Changing a nanobody against the UPF0225 protein Slit_2346

The target is Slit_2346, a UPF0225 family protein from Pseudomonadota.

Target sequence: MKNQVTLCPCGSKKSFSACCAAYLDGSQIAATAEALMRSRYTAYAMLREDYLLATWHASARPASLGLAEDVPTKWLGLEVKRCEQQDADHAIVEFVARYKVGGRAYRLHEVSRFVRETGQWFYLDGDVG

Starting nanobody (VHH): EVQLLESGGGLVQPGGSLRLSCAASGRTISDFRIGWFRQAPGKGREFVATINLSGRKAYYGDSVKGRFTISRDNSKNTAYLQMNSLRAEDTAVYYCAATPLFTGGYFEDKYYDYWGQGTQVTVSS

The two are predicted to dock like this:
Amino acid sequence: MKNQVTLCPCGSKKSFSACCAAYLDGSQIAATAEALMRSRYTAYAMLREDYLLATWHASARPASLGLAEDVPTKWLGLEVKRCEQQDADHAIVEFVARYKVGGRAYRLHEVSRFVRETGQWFYLDGDVG
Amino acid sequence: EVQLLESGGGLVQPGGSLRLSCAASGRTISDFRIGWFRQAPGKGREFVATINLSGRKAYYGDSVKGRFTISRDNSKNTAYLQMNSLRAEDTAVYYCAATPLFTGGYFEDKYYDYWGQGTQVTVSS
Repeated sequence: MKNQVTLCPCGSKKSFSACCAAYLDGSQIAATAEALMRSRYTAYAMLREDYLLATWHASARPASLGLAEDVPTKWLGLEVKRCEQQDADHAIVEFVARYKVGGRAYRLHEVSRFVRETGQWFYLDGDVG
Repeated sequence: EVQLLESGGGLVQPGGSLRLSCAASGRTISDFRIGWFRQAPGKGREFVATINLSGRKAYYGDSVKGRFTISRDNSKNTAYLQMNSLRAEDTAVYYCAATPLFTGGYFEDKYYDYWGQGTQVTVSS
């Protein structure tokens, strides 16, 4: 398995170039909240703060994240549990992300809310737990 | 696991200063983002400040920006909150919190896994 193309960090089982690359380089806009959520996970794994801020709804967007300033989080995987389109402009994605810091493994379980404005999905906030 | 203990709270006059400490035990803070939150009577918990692992990047709530400074000394396993130009509205219980998570939720208490018991700060003439 040493010569495989690089799989997308988001766990889609596709190569990065066939999955999240087009979202991160701006040539495509995610058509669903799930596609956006997966691309945002990949952006965390690849330290693409610009993409994360650009896809954050302005009402909840942090001023910066400082991703490049820290010892890297090693993202270990993403499992999308469910996706629910609540109406044309609101959706949720429930996921578990696993990561490692300082030799210890952790998990993040979140039900994330997404809103669509002007044909584009944005991350709004989520319930952790 | 990491235990956090705040100290340095007390009674201070408006315009005064206090320095809070957050001493950690059980684990080194070098793997954690450290945050300070506060809760005034009858209010929800409010984000005050957060600092990344290296100590080179800090973020502040709008109500304290320019007056408070968060810092950390990983060799002493301790984080600090320097509070200057204190006002009556800064009266609250102040909590230190820690998380290994470095996503964009650093201003929300729900993303912090470990919490101290809090220290009271009272600003009164």

The site on the target includes a stretch from Ala60 to Thr73, mostly loop, which carries the acidic pair Glu69 and Asp70. A helix contributes Tyr44, and strands supply Trp75, Tyr99, Val101, Leu108, Glu110, Tyr123 and Val128. The nanobody meets the acidic pair mainly with its CDR2 loop and the aromatic surface mainly with CDR3.

All structures and binding effects here are computed predictions, and none is an experimental measurement. Residues are numbered sequentially along each chain, without an antibody numbering scheme. Each design is made from and compared with the template, meaning the best design so far.

1. Changing the binder's tyrosine 59 to phenylalanine in CDR2 and glycine 104 to proline in CDR3 is predicted to diminish binding. Phe59 still rests against target Ser64 but has no hydroxyl for the hydrogen bond. Pro104 touches target Tyr44 and Trp56 but loses glycine's backbone hydrogen bond to Tyr44, while binder Thr103 leaves target Trp75. Either change could be responsible, and the starting nanobody remains the template.

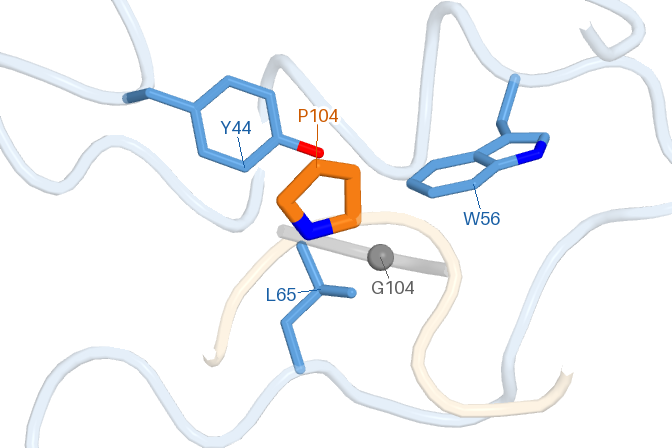
Glycine 104 to proline, with the old residue in gray, the new one in orange, and target Tyr44, Trp56 and Leu65 in blue. Throughout, dashed lines are the polar contacts of just the one model drawn; a bond that most other predictions lack is treated as absent in the text.

2. Arginine 56 to tyrosine in CDR2, together with phenylalanine 107 to isoleucine in CDR3, is predicted to diminish binding sharply. In the template, Arg56 forms a salt bridge with target Glu69 and hydrogen bonds to its backbone, while Phe107 lies against target Pro62. Tyrosine lacks the charge and isoleucine lacks the flat ring, but the design cannot be placed reliably on the target, so its new contacts are unknown.

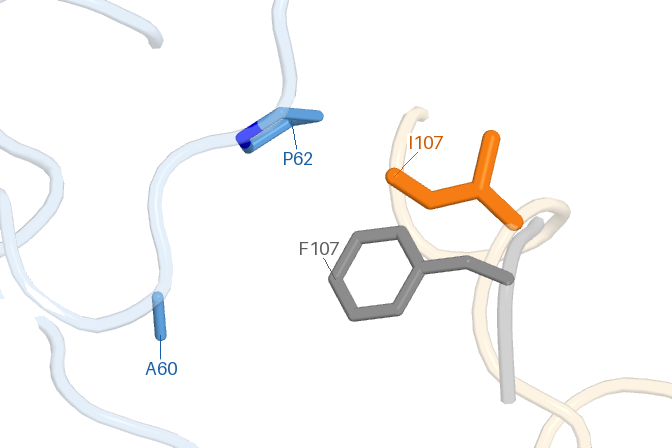
Phenylalanine 107 to isoleucine, beside target Ala60 and Pro62.

3. With tyrosine 111 to phenylalanine in CDR3, predicted binding is greatly diminished. Tyr111 hydrogen bonds to target Glu110 and Tyr123 and sits against Glu110 and Val128. No dependable complex emerges for Phe111. Since only the hydroxyl is removed, its hydrogen bonding probably helps anchor this end of the loop.

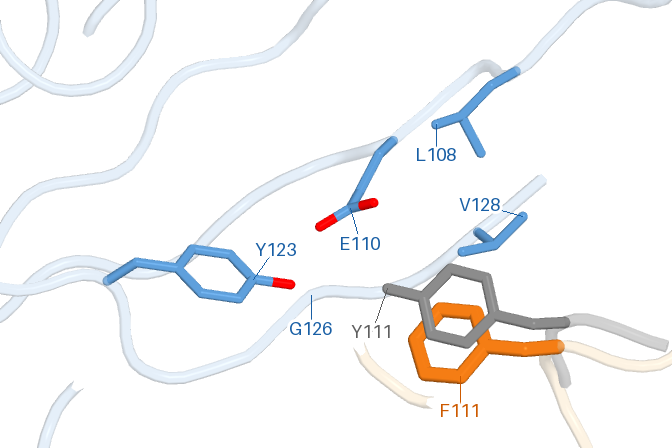
Tyrosine 111 to phenylalanine, with target Glu110, Tyr123 and Val128.

4. This design changes leucine 53 to glutamine in CDR2 and tyrosine 111 to threonine, and it is predicted to diminish binding severely. Leu53 touches target Asp70 and bonds to it through the backbone. Glutamine makes that position polar, and threonine is probably too short to reach target Tyr123. Without a trustworthy structure, the share of each change is unclear.

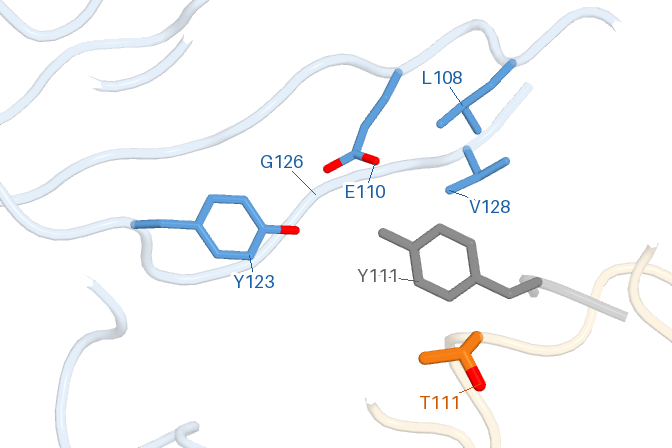
Tyrosine 111 to threonine, among target Leu108, Glu110, Tyr123 and Val128.

5. Asparagine 52 to valine in CDR2 plus phenylalanine 102 to lysine in CDR3 is predicted to diminish binding. Val52 stays against target Asp70 without asparagine's hydrogen bond. Lys102 trades phenylalanine's contact with Asp70 for hydrogen bonds to target Thr73 and the Val71 backbone. At target Glu69, binder Ser54 gains a bond to the backbone and binder Arg56 loses its salt bridge. These mixed contacts single out no cause.

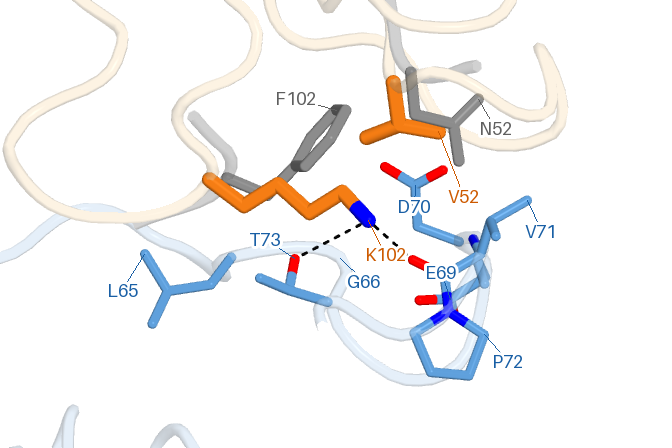
Asparagine 52 to valine and phenylalanine 102 to lysine, along target Glu69, Asp70, Val71 and Thr73.

6. When arginine 33 goes to isoleucine in CDR1 and glycine 104 to methionine, modelled binding is diminished. Position 33 only grazes the target with either side chain. Met104 leans on target Tyr44 and Leu108, but the backbone bond to Tyr44 disappears, as does binder Arg56's salt bridge. New contacts from CDR3 to target Leu65 and Leu67 apparently do not compensate.

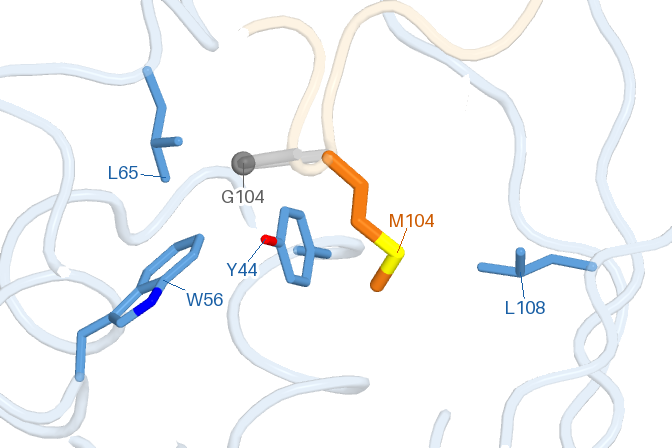
Glycine 104 to methionine, near target Tyr44, Trp56, Leu65 and Leu108.

7. Proline 100 to valine, in CDR3, is predicted to diminish binding. Proline nestles against the target's Tyr99, Val101 and Tyr106, whereas valine reaches only the last. Elsewhere, binder Arg33 gains a salt bridge to target Asp70, but binder Leu53 loses its backbone bond and Arg56 its salt bridge. Proline's ring may both fit this patch and hold the loop in shape.

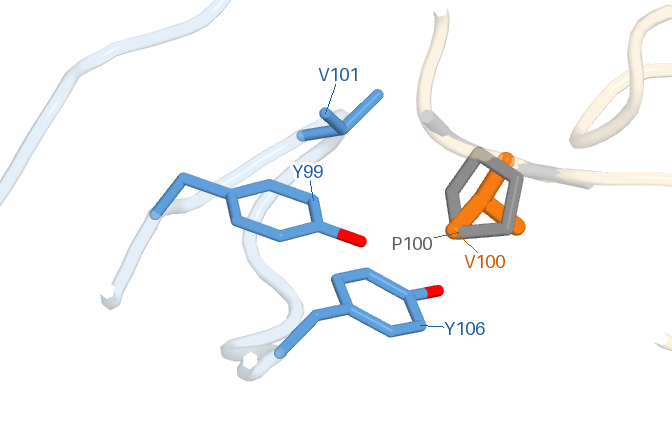
Proline 100 to valine, with the target's Tyr99, Val101 and Tyr106.

8. Arginine 56 to tyrosine, now on its own, is predicted to diminish binding strongly. No reliable bound arrangement is found, so this change would suffice to account for design 2. A rigid aromatic ring seems less suited to the neighbourhood of target Glu69 than a flexible, positively charged chain.

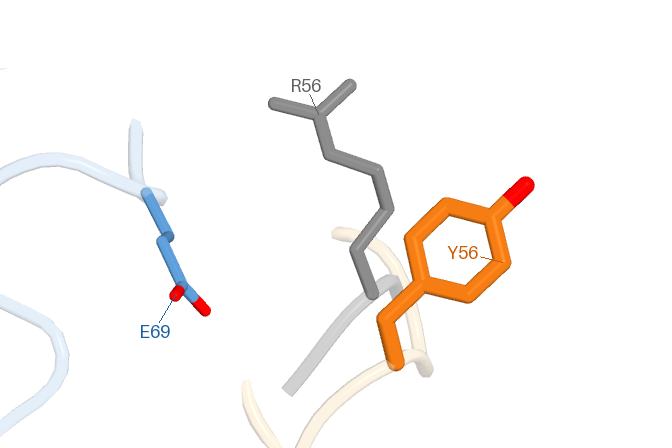
Arginine 56 to tyrosine, beside target Glu69.

9. Changing glycine 104 to glutamate greatly diminishes predicted binding. Glycine lets the backbone approach target Tyr44 closely enough to hydrogen bond. The new design has no credible placement, but the likely difficulty is fitting added bulk and a charge against a largely aromatic surface.

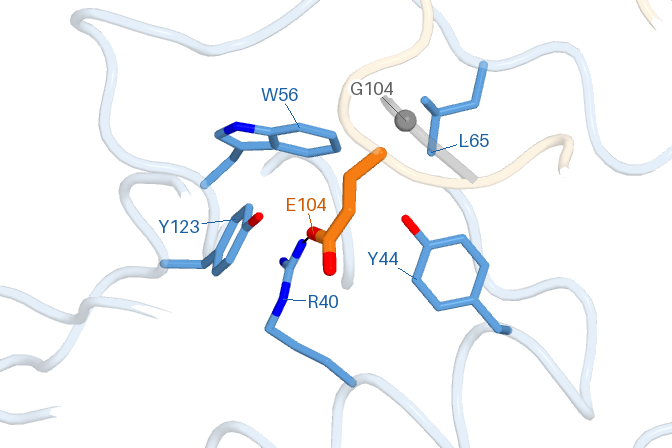
Glycine 104 to glutamate, with target Arg40, Tyr44, Trp56 and Tyr123.

10. Tyrosine 111 to alanine is predicted to diminish binding by a wide margin. Alanine removes both the ring that meets target Val128 and the hydroxyl, and the complex again cannot be modelled with confidence. Together with the phenylalanine result, this suggests that the position needs the whole tyrosine. The template is still the starting nanobody.

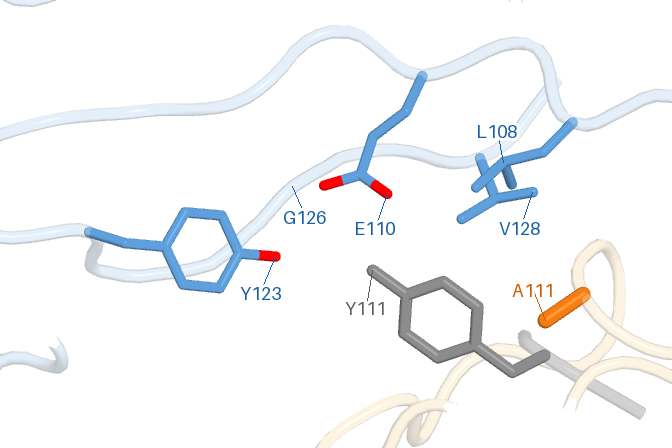
Tyrosine 111 to alanine, near target Glu110, Tyr123, Gly126 and Val128.

11. Asparagine 52 to leucine, together with glycine 105 to serine in CDR3, is predicted to boost binding. Leu52 gives up the hydrogen bond to target Asp70 and lies against Gly66 and Asp70. Ser105 bonds to the backbone of target Ala60, where glycine had no lasting contact. Binder Ser54 also gains hydrogen bonds to target Asp70 and the Glu69 backbone. These gains seem to outweigh the loss of binder Arg56's salt bridge, Lys57's contact with target Glu69 and Leu101's with target Leu108. Neither change can be credited alone, and both enter the new template.

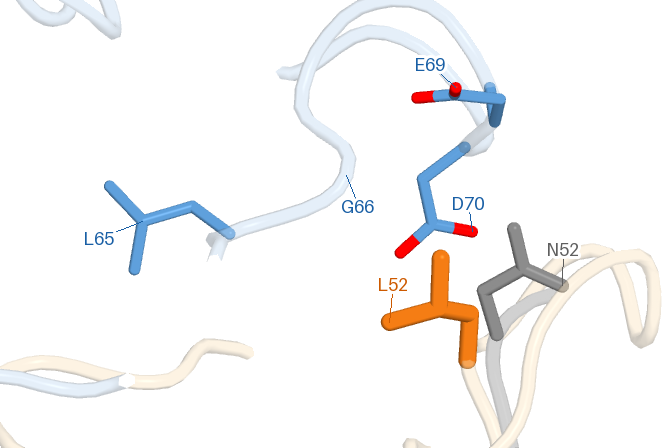
Asparagine 52 to leucine, with target Leu65, Gly66, Glu69 and Asp70.

12. Combining arginine 33 to aspartate with serine 105 to threonine is predicted to diminish binding drastically. In this template, Arg33 forms a salt bridge with target Asp70, so aspartate would put like charges together. Threonine keeps a hydroxyl, but its extra methyl might crowd target Ala60. Both ideas are inferences, since the bound structure is uncertain, and neither change is kept.

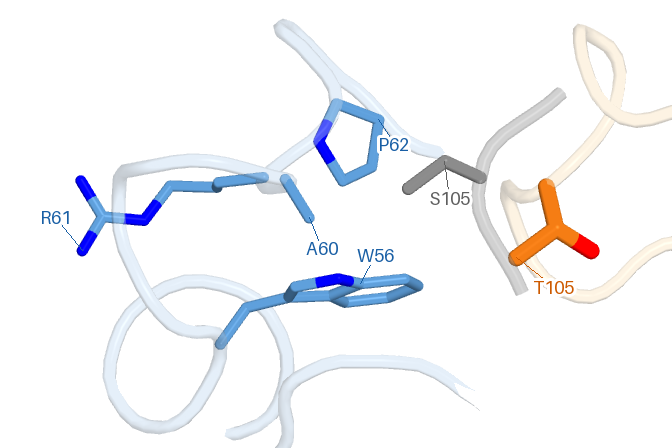
Serine 105 to threonine, near target Trp56, Ala60, Arg61 and Pro62.

13. Leucine 53 to methionine is predicted to boost binding. Met53 keeps leucine's backbone bond to target Asp70 and its contact with Val71, and also reaches Val101. Binder Leu52 and Arg56 now settle against target Glu69. The longer, flexible nonpolar chain appears well suited to spanning the target's valines, and this design becomes the template.

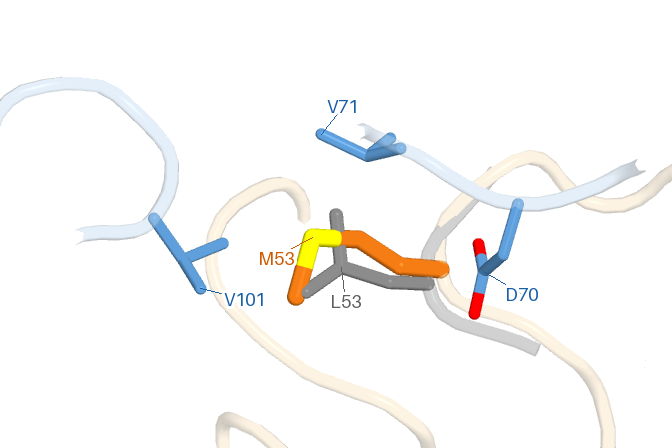
Leucine 53 to methionine, with target Asp70, Val71 and Val101.

14. With leucine 52 back to asparagine and glycine 104 to phenylalanine, predicted binding is sharply diminished. Asn52 exchanges leucine's packing on target Glu69 and Asp70 for a hydrogen bond to Asp70. Gly104 only brushes target Trp56 and Tyr123 in this template, while Phe104 presses on Tyr44, Trp75 and Leu108. The nanobody shifts, gaining some CDR3 contacts, but its Ser54 loses bonds to the acidic pair and its Arg56 leaves target Glu69. Making room for the ring may displace CDR2, though the reversion could also contribute. The template stands.

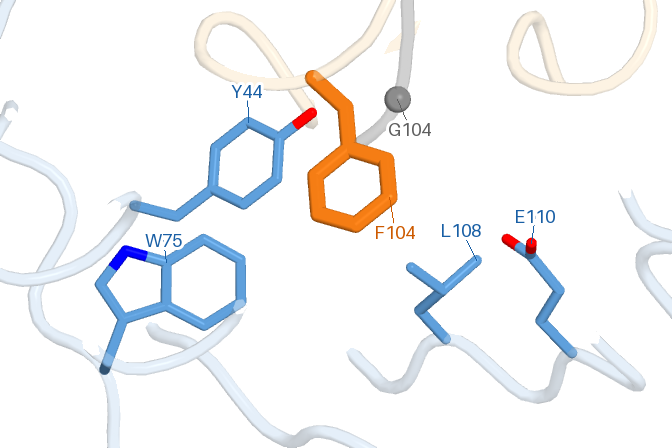
Glycine 104 to phenylalanine, with the old binder laid onto the new pose beside target Tyr44, Trp75, Leu108 and Glu110.

15. Methionine 53 to phenylalanine plus arginine 56 to threonine is predicted to diminish binding greatly. Phe53 keeps the backbone bond to target Asp70 but meets Pro72 instead of Val71 and Val101, and the short Thr56 hardly reaches Glu69. CDR3 gains contacts with target leucines, but binder Arg33 loses its salt bridge, and binder Leu52 and Ser54 lose their hold on target Glu69. A poorer fit around the acidic pair is the likely cost, and both changes are dropped.

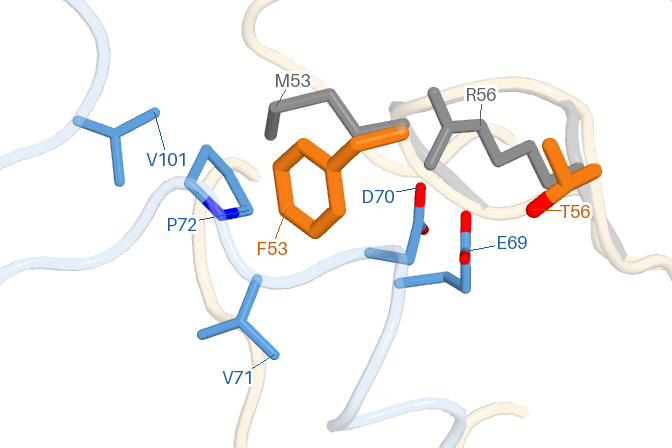
Methionine 53 to phenylalanine and arginine 56 to threonine, with target Glu69, Asp70, Val71, Pro72 and Val101.

The best overall is design 13, which carries asparagine 52 to leucine, leucine 53 to methionine and glycine 105 to serine. Together these are predicted to boost binding greatly over the start, and the interface is modelled with confidence.

Final nanobody: EVQLLESGGGLVQPGGSLRLSCAASGRTISDFRIGWFRQAPGKGREFVATILMSGRKAYYGDSVKGRFTISRDNSKNTAYLQMNSLRAEDTAVYYCAATPLFTGSYFEDKYYDYWGQGTQVTVSS

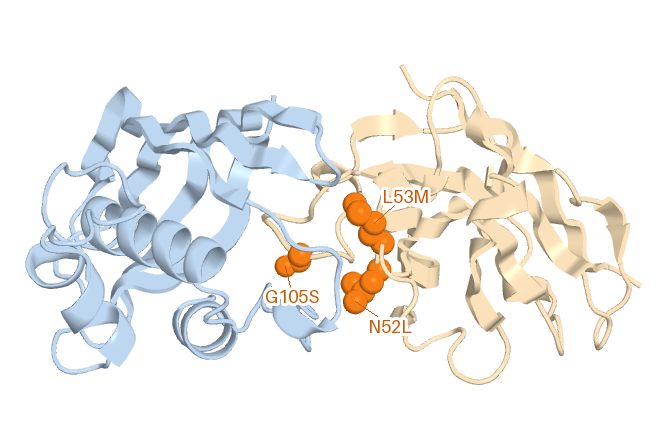
The whole final complex, with the target pale blue, the binder pale orange and the side chains that differ from the start as orange spheres.

Around the target's Glu69 and Asp70, the predictions favor a binder that combines close packing with polar partners: Leu52 against both residues, Ser54 for hydrogen bonds and Arg33 for a salt bridge to Asp70. Arginine is also preferred at binder position 56, even though its own salt bridge proves dispensable. Position 53 does best with a flexible nonpolar chain that reaches target Val71 and Val101.

In CDR3, they favor proline at 100, glycine at 104 and tyrosine at 111, whose hydroxyl can bond to target Tyr123. A small hydrogen bond donor at 105 suits the target's Ala60 backbone, although serine's benefit is seen only alongside Leu52.

The changes to avoid, by these predictions, are removing the hydroxyl at binder position 111, putting tyrosine at 56 or valine at 100, and adding a side chain at 104, where only glutamate is tested alone. An acid at 33 also looks unfavorable, on evidence from a paired change. Extra hydrophobic contact is not enough in itself, since several designs gain it while losing polar contacts and are predicted to bind more weakly.